Designing a minibinder for glia maturation factor beta

The target was glia maturation factor beta from a rhabditid nematode, modelled with this sequence: MASTDCELEEICDELPSQQPRYILISYKLAHSDGRESFPMCLIFYTPSDCSPDVQMLYAGSRNNLVKECELTKSLEIREVEELTKEMLDSKML

The starting design was an 88-residue minibinder: QRLRAAANGNGPLVVRFGLFQDLRAIRERARRRFENGEAARVYGPRISAEELERLVRSMSPEERARRIRELVEMAREVIREYRRFAAQ

Predicted structure:
């Protein structure tokens, strides 16, 4: 658990405050029955300080990424603080 | 479950990217980390928000479509390579 939290903190520390990013992540998920899995998901980070033109281009490419990469899970966050292990766990379970 | 077990030595996959990245370099960094049994960690380009806005505003619809295709192709390759190593 601690190593997963450290990795997310590292990701968050390097996210730019005014630019969007796609984050393709597969992380260790602990299930209530004790099993572990490594789900894959796409996180679309779209900070509110991002210019509208940039935001629009990245939002348009998200659909192509999800469709063409056959991703089953995608999430959108607008604030770095939203990217937590608890949020990921709740969406992947 | 077997796929997870086969990838047990490989940490979580983390690839951060944007539309103005050196996509070949991103793929190579991710592949090297998979081969070393480490989480893949790849970061986007180092350009300012102002420079990014300028580039996007100057892009034609054709340039936008091309960049999106390049991004999709890179993501597909990274995912394919991850799945290949996980199956070993």

The site combined a strand, running from target Arg21 to Ser26, with the helices beside it. The binder's first strand paired with that strand through backbone hydrogen bonds. One target helix offered Ile11 among the acidic Glu7, Glu10 and Glu14, while the helical stretch bearing target Leu57, Tyr58 and Leu65 met the binder's third and fourth helices.

All structures and outcomes here were computed rather than measured, with each effect judged by comparing predicted interfaces. Every mutant was made from, and compared with, the best design so far, called the working design. Substitutions always refer to the binder.

1. Gly18Met with Val72Leu gave a far lower predicted affinity. Binder Val72 had rested against target Asn64, Leu65 and Glu68, while binder Gly18, in a loop, only grazed the site. The mutant could not be placed reliably. Either larger side chain may have caused crowding, but their effects could not be separated.

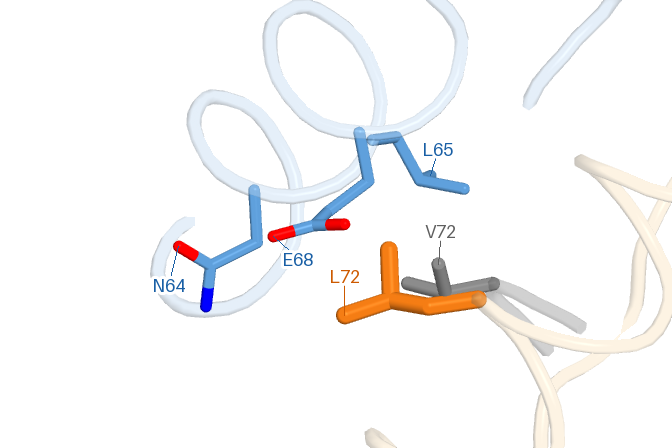
Val72Leu is shown with the old side chain in gray, the new one in orange, and target Asn64, Leu65 and Glu68 in blue. The close-ups each come from a single predicted structure, whose polar contacts are dashed; some don't hold up in repeat predictions, and the text doesn't count them.

2. Ala86Leu outperformed the starting sequence in silico and became the working design. Near the end of the fourth helix, alanine had made no lasting contact, whereas leucine reached target Phe38. Covering that aromatic ring with a longer nonpolar side chain probably explained the gain. Binder Arg16 also added a hydrogen bond to the backbone of target Glu14.

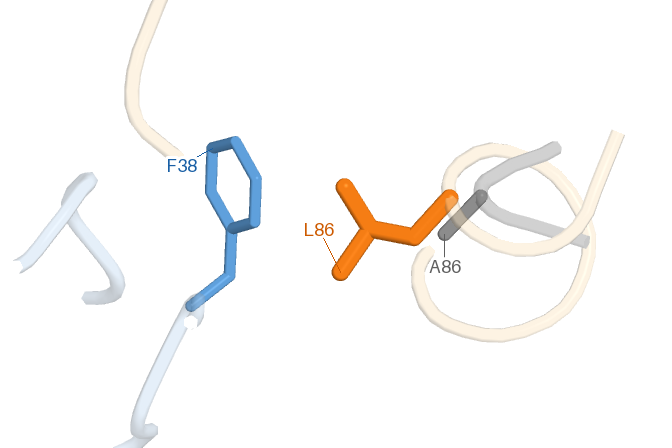
Ala86Leu is shown beside target Phe38.

3. With Phe17His, predicted affinity was much lower. In the first strand, binder Phe17 had both lain against target Tyr22 and hydrogen-bonded to its backbone. No dependable binding arrangement emerged with histidine, suggesting that a smaller, more polar ring suited this spot poorly.

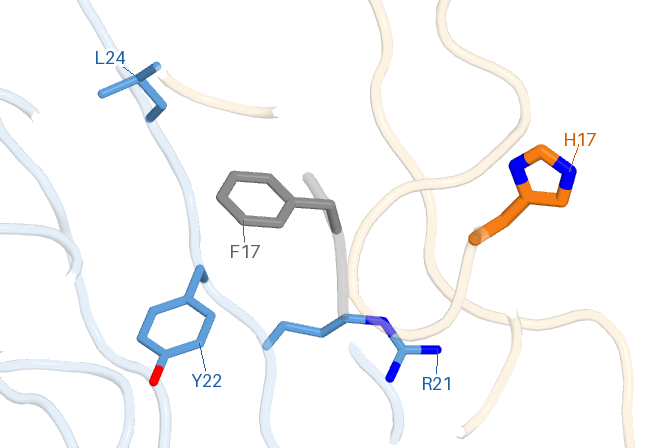
Phe17His is overlaid on the earlier design's pose, with target Arg21, Tyr22 and Leu24.

4. Phe17Asn plus Arg41Leu underperformed in silico. Asparagine lost the hold on target Tyr22, and leucine gave up arginine's salt bridges to target Glu7 and Glu10. The binder shifted, with its second strand now pairing with target Leu24 through the new leucine's backbone. Either loss could have prompted the move.

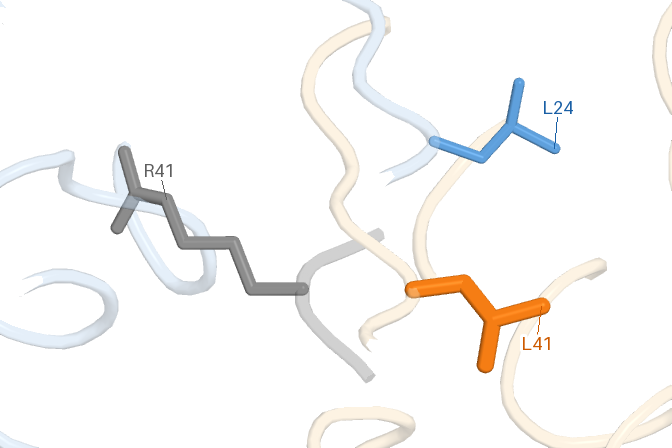
Arg41Leu appears with target Leu24, the old binder superimposed on the new pose.

5. Gln21Tyr and Ser48Val together lowered predicted affinity. Both loop positions only brushed the target, before and after. The binder nevertheless shifted, and its Arg16 lost hydrogen bonds to the target backbone while its Arg76 gained a salt bridge to target Glu68. Contacts at the substituted positions offered no clear explanation.

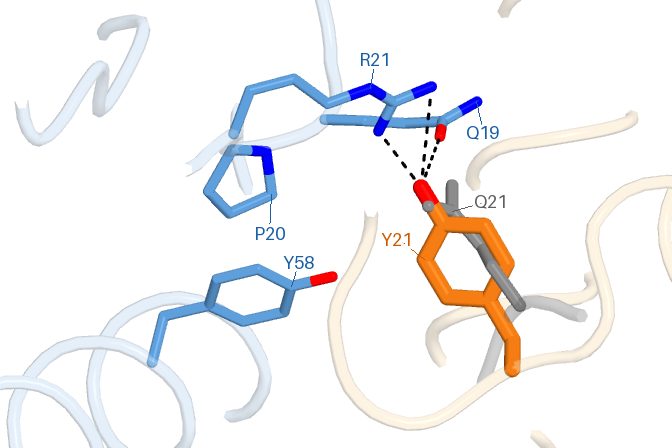
Gln21Tyr is drawn in the new pose with target Gln19, Pro20, Arg21 and Tyr58.

6. The mutant carrying Leu19Ser and Arg76Ala underperformed by a wide margin in silico. Binder Leu19 had nestled against target Leu57 and Tyr58, and binder Arg76 against target Cys69. The shorter replacements kept little contact, and the binder sat differently altogether. Lost packing was a plausible cause, though neither substitution was tested alone.

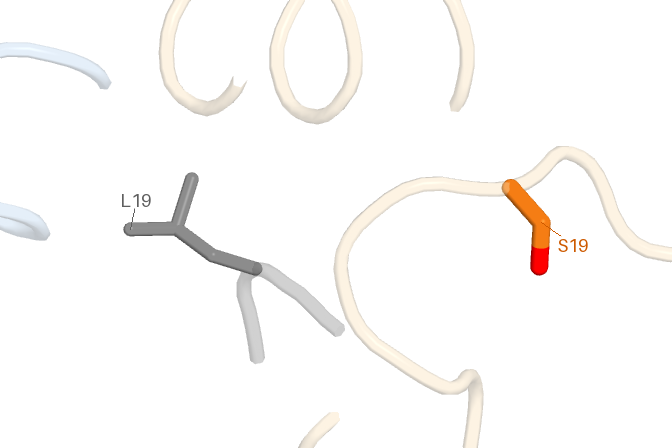
Leu19Ser is shown in the new pose, with no target residue near enough to draw.

7. Predicted affinity was far lower for Leu13Gln with Glu53Tyr. In the first strand, binder Leu13 had touched target Leu24 and Ser26 and shared a backbone hydrogen bond with the latter. Binder Glu53, in the third helix, had met target Ser51. No trustworthy complex was predicted, perhaps because glutamine brought a polar group into the strand's packing, though the tyrosine could have contributed.

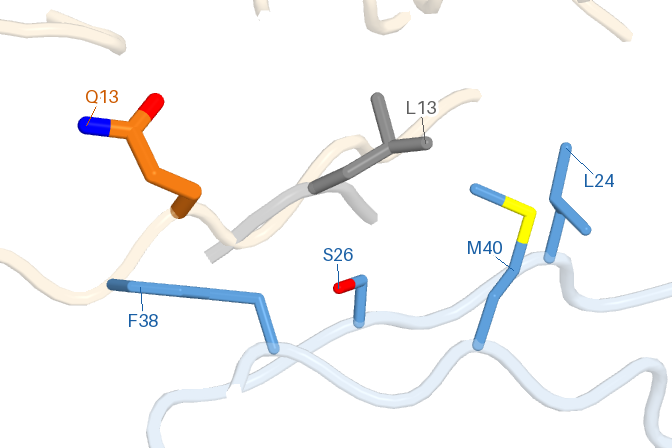
Leu13Gln is overlaid on the earlier design's pose, with target Leu24, Ser26, Phe38 and Met40.

8. Leu13Glu alone sharply lowered predicted affinity. Glutamate kept none of leucine's contacts, binder Val15 lost its backbone bond to target Leu24, and the binder's second strand took over the pairing. Both polar replacements at position 13 thus pointed to a preference for a hydrophobic side chain.

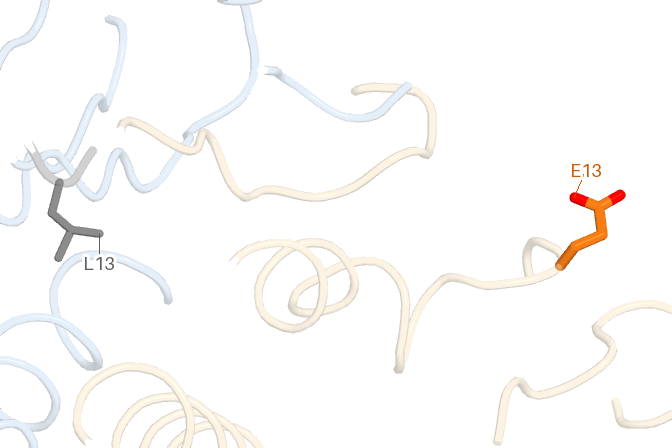
Leu13Glu appears in the new pose, with no target residue within drawing range.

9. Phe17Gln underperformed the working design in silico. Glutamine made no persistent contact with target Tyr22 or any other target residue, and the binder adopted a different placement. A flexible amide apparently could not stand in for the broad nonpolar face of phenylalanine.

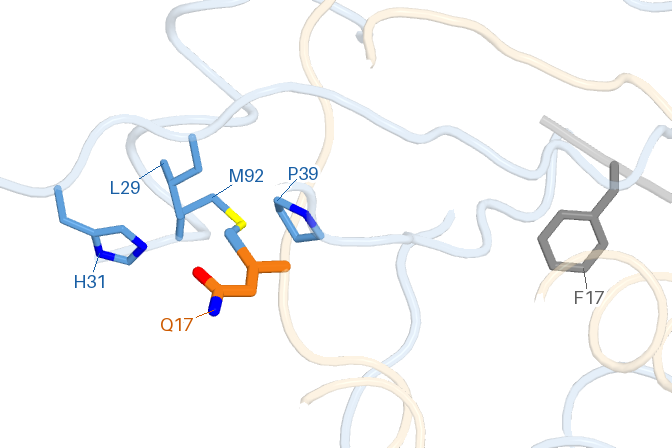
Phe17Gln is drawn in the new pose with target Leu29, His31, Pro39 and Met92.

10. For Val15Asn, predicted affinity was much lower. Binder Val15 had paired with target Leu24 through its backbone, and the mutant had no reliable placement. Asparagine has the same backbone groups, but branched valine favors an extended strand far more, so the substitution may have undermined the shape needed for pairing.

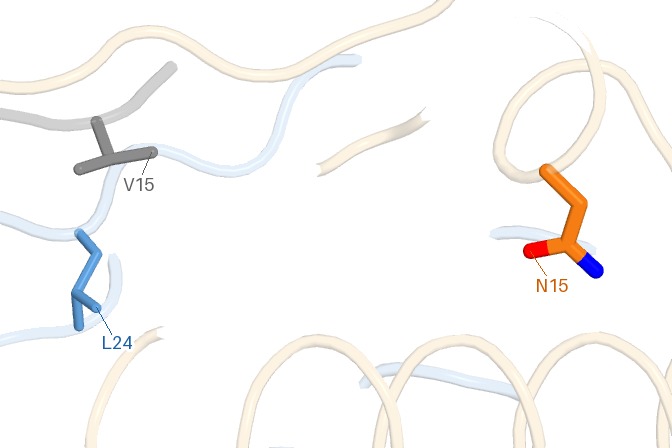
Val15Asn is overlaid on the earlier design's pose beside target Leu24.

11. Phe17Tyr gave a lower predicted affinity. Tyrosine preserved both interactions with target Tyr22 and even reached target Leu24. However, binder Leu13 lost contact with that same leucine, and binder Leu86 with target Phe38. The added hydroxyl may have disturbed the fit, consistent with the other polar replacements at position 17.

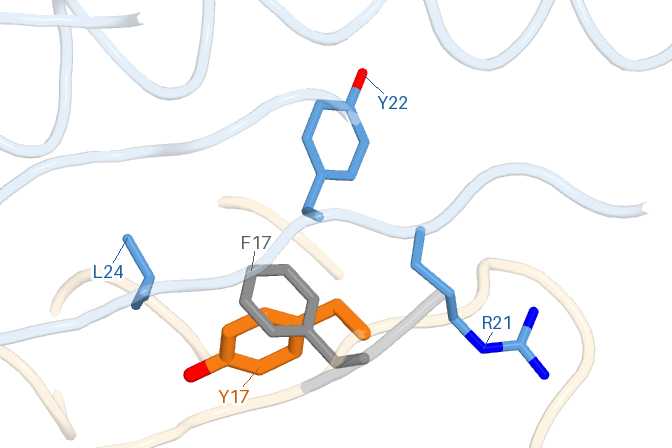
Phe17Tyr is shown with target Arg21, Tyr22 and Leu24.

12. Arg16Asp with Arg46Pro raised predicted affinity, and both entered the working design. Position 16 traded a salt bridge with target Glu14, along with hydrogen bonds to the target backbone, for a salt bridge with target Arg21. Binder Tyr43 also gained contacts with target Glu10 and Ile11. The proline only skimmed target Arg21 but may have stiffened its loop. Removing positive charges near that arginine plausibly helped, although the credit belonged to the pair.

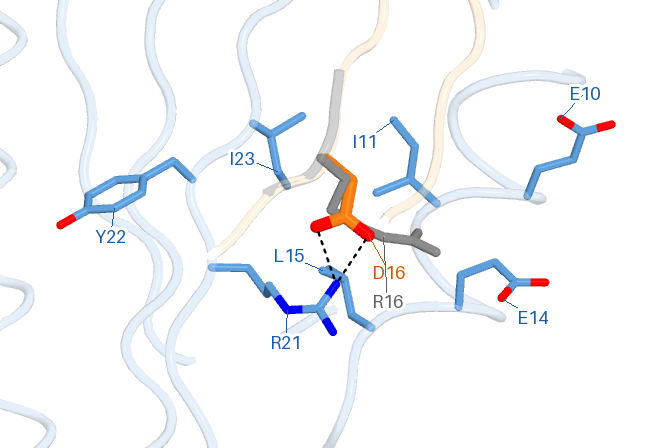
Arg16Asp is shown among target residues including Glu10, Ile11, Glu14, Arg21 and Ile23.

13. Tyr43Arg plus Glu62Ala outperformed the working design in silico and was carried forward. In the second strand, tyrosine had contacted target Glu10, Ile11 and Glu14, whereas arginine formed a salt bridge with that last glutamate. Binder position 62 stayed clear of the target throughout. A positive charge facing the acidic helix was the likelier explanation, but no mutant isolated it.

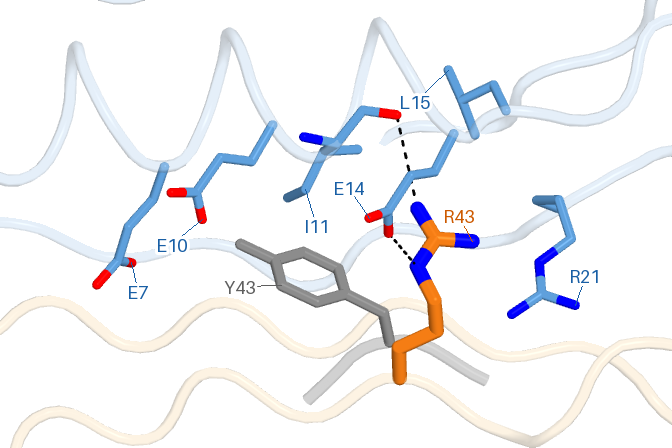
Tyr43Arg appears with target Glu7, Glu10, Ile11, Glu14, Leu15 and Arg21.

14. With Gly11Leu, predicted affinity was higher, and the substitution was kept. The loop glycine had made no sustained contact, but leucine settled against target Glu7, Leu8, Ile25 and Tyr27, apparently filling an unused, largely hydrophobic patch. Next door, binder Asn10 gained hydrogen bonds to the backbones of target Ala2 and Lys28.

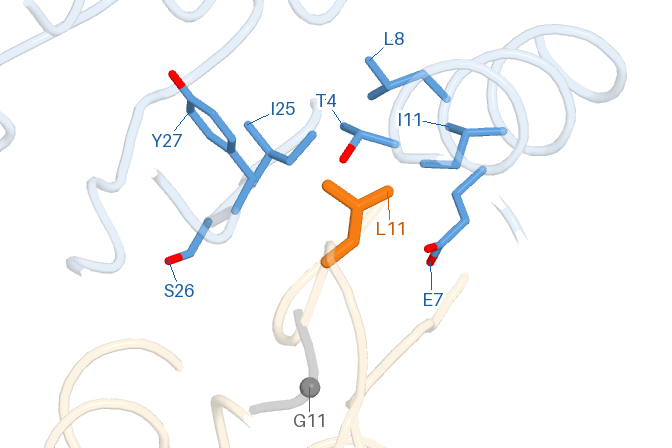
Gly11Leu is drawn in the new pose with target residues including Glu7, Leu8, Ile25 and Tyr27.

15. Leu19Trp with Glu53Tyr left predicted affinity about the same, and neither was kept. Tryptophan preserved leucine's contacts with target Leu57 and Tyr58 and added target Ser61. Tyrosine extended from target Ser51 to Asp53 and Val54. Contacts lost at binder Gln21, Pro46 and Ala49 may have offset the extra packing.

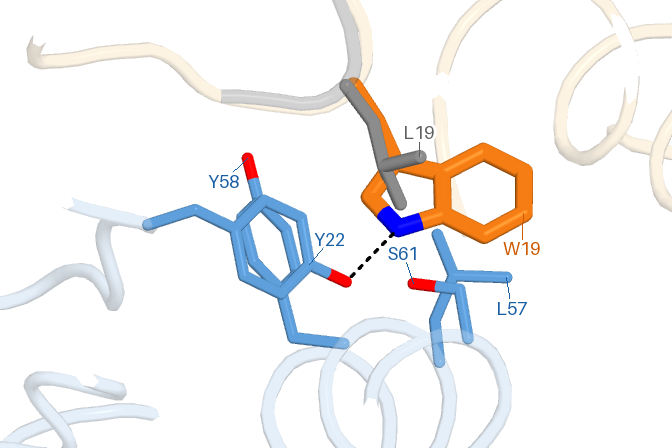
Leu19Trp is shown with target Tyr22, Leu57, Tyr58 and Ser61.

16. Glu77Asp roughly matched the working design in silico and was not adopted. Neither side chain at this fourth-helix position engaged the target, so shortening it while keeping its charge probably mattered little to the interface.

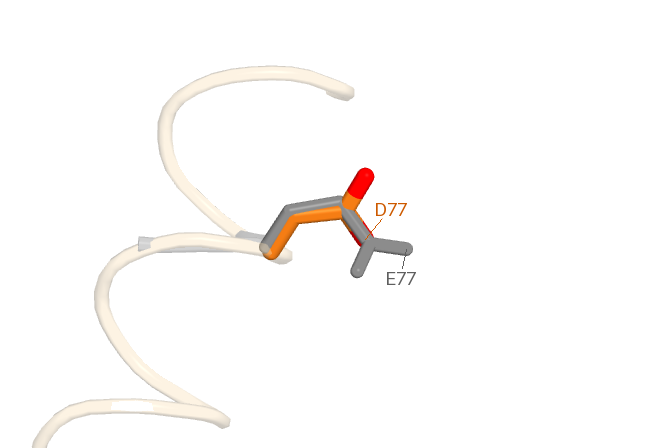
Glu77Asp is shown with no target residue close enough to include.

17. After Arg83Leu, predicted affinity was essentially unchanged, and the working design stood. Both residues made only glancing contact with target Met40 from the fourth helix, so the added hydrophobicity apparently had little to cover. Binder Asn10 lost hydrogen bonds to target Ala2 and Glu7 without evident cost.

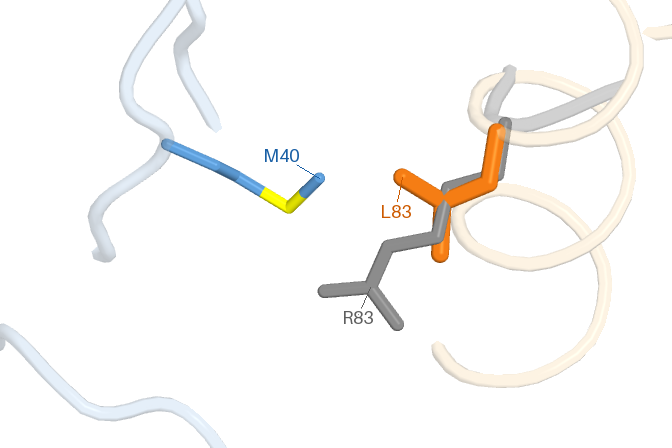
Arg83Leu appears beside target Met40.

The best design overall carried Gly11Leu, Arg16Asp, Tyr43Arg, Arg46Pro, Glu62Ala and Ala86Leu, and its predicted affinity was far higher than at the start. Its interface was modelled with confidence, and its sequence was: QRLRAAANGNLPLVVDFGLFQDLRAIRERARRRFENGEAARVRGPPISAEELERLVRSMSPAERARRIRELVEMAREVIREYRRFLAQ

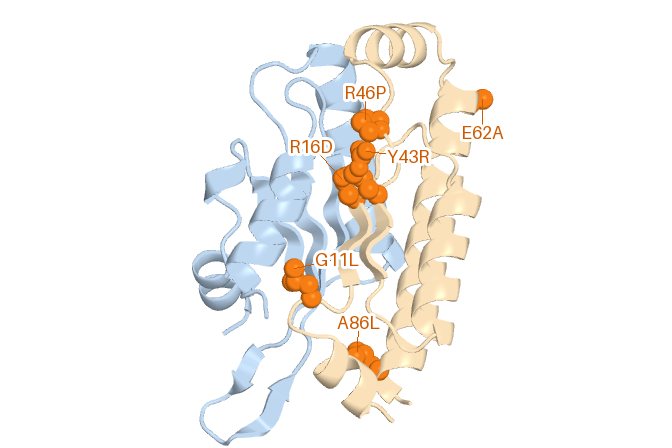
The final complex is shown with the target in pale blue, the binder in pale orange, and side chains that differ from the start as orange spheres.

Above all, the predictions favored an intact binder strand paired with target Tyr22, Leu24 and Ser26. That meant hydrophobic leucine at binder position 13, strand-friendly valine at 15 and phenylalanine at 17. Binder Leu19, Leu52, Val56, Ile68, Leu71, Val72 and Ile79 supplied surrounding nonpolar contacts, though most were never varied. Leucines at binder positions 11 and 86 extended this packing to the patch around target Ile25 and Tyr27, and to target Phe38.

The predictions also favored matched charges, with binder Asp16 facing target Arg21 and binder Arg43 facing target Glu14, although each arrived with a second substitution. Extra bulk at binder positions 19 and 53 brought no net benefit, nor did the changes at 77 and 83. What the predictions most consistently disfavored was added polarity at binder positions 13, 15 and 17, down to a single hydroxyl on the phenylalanine ring.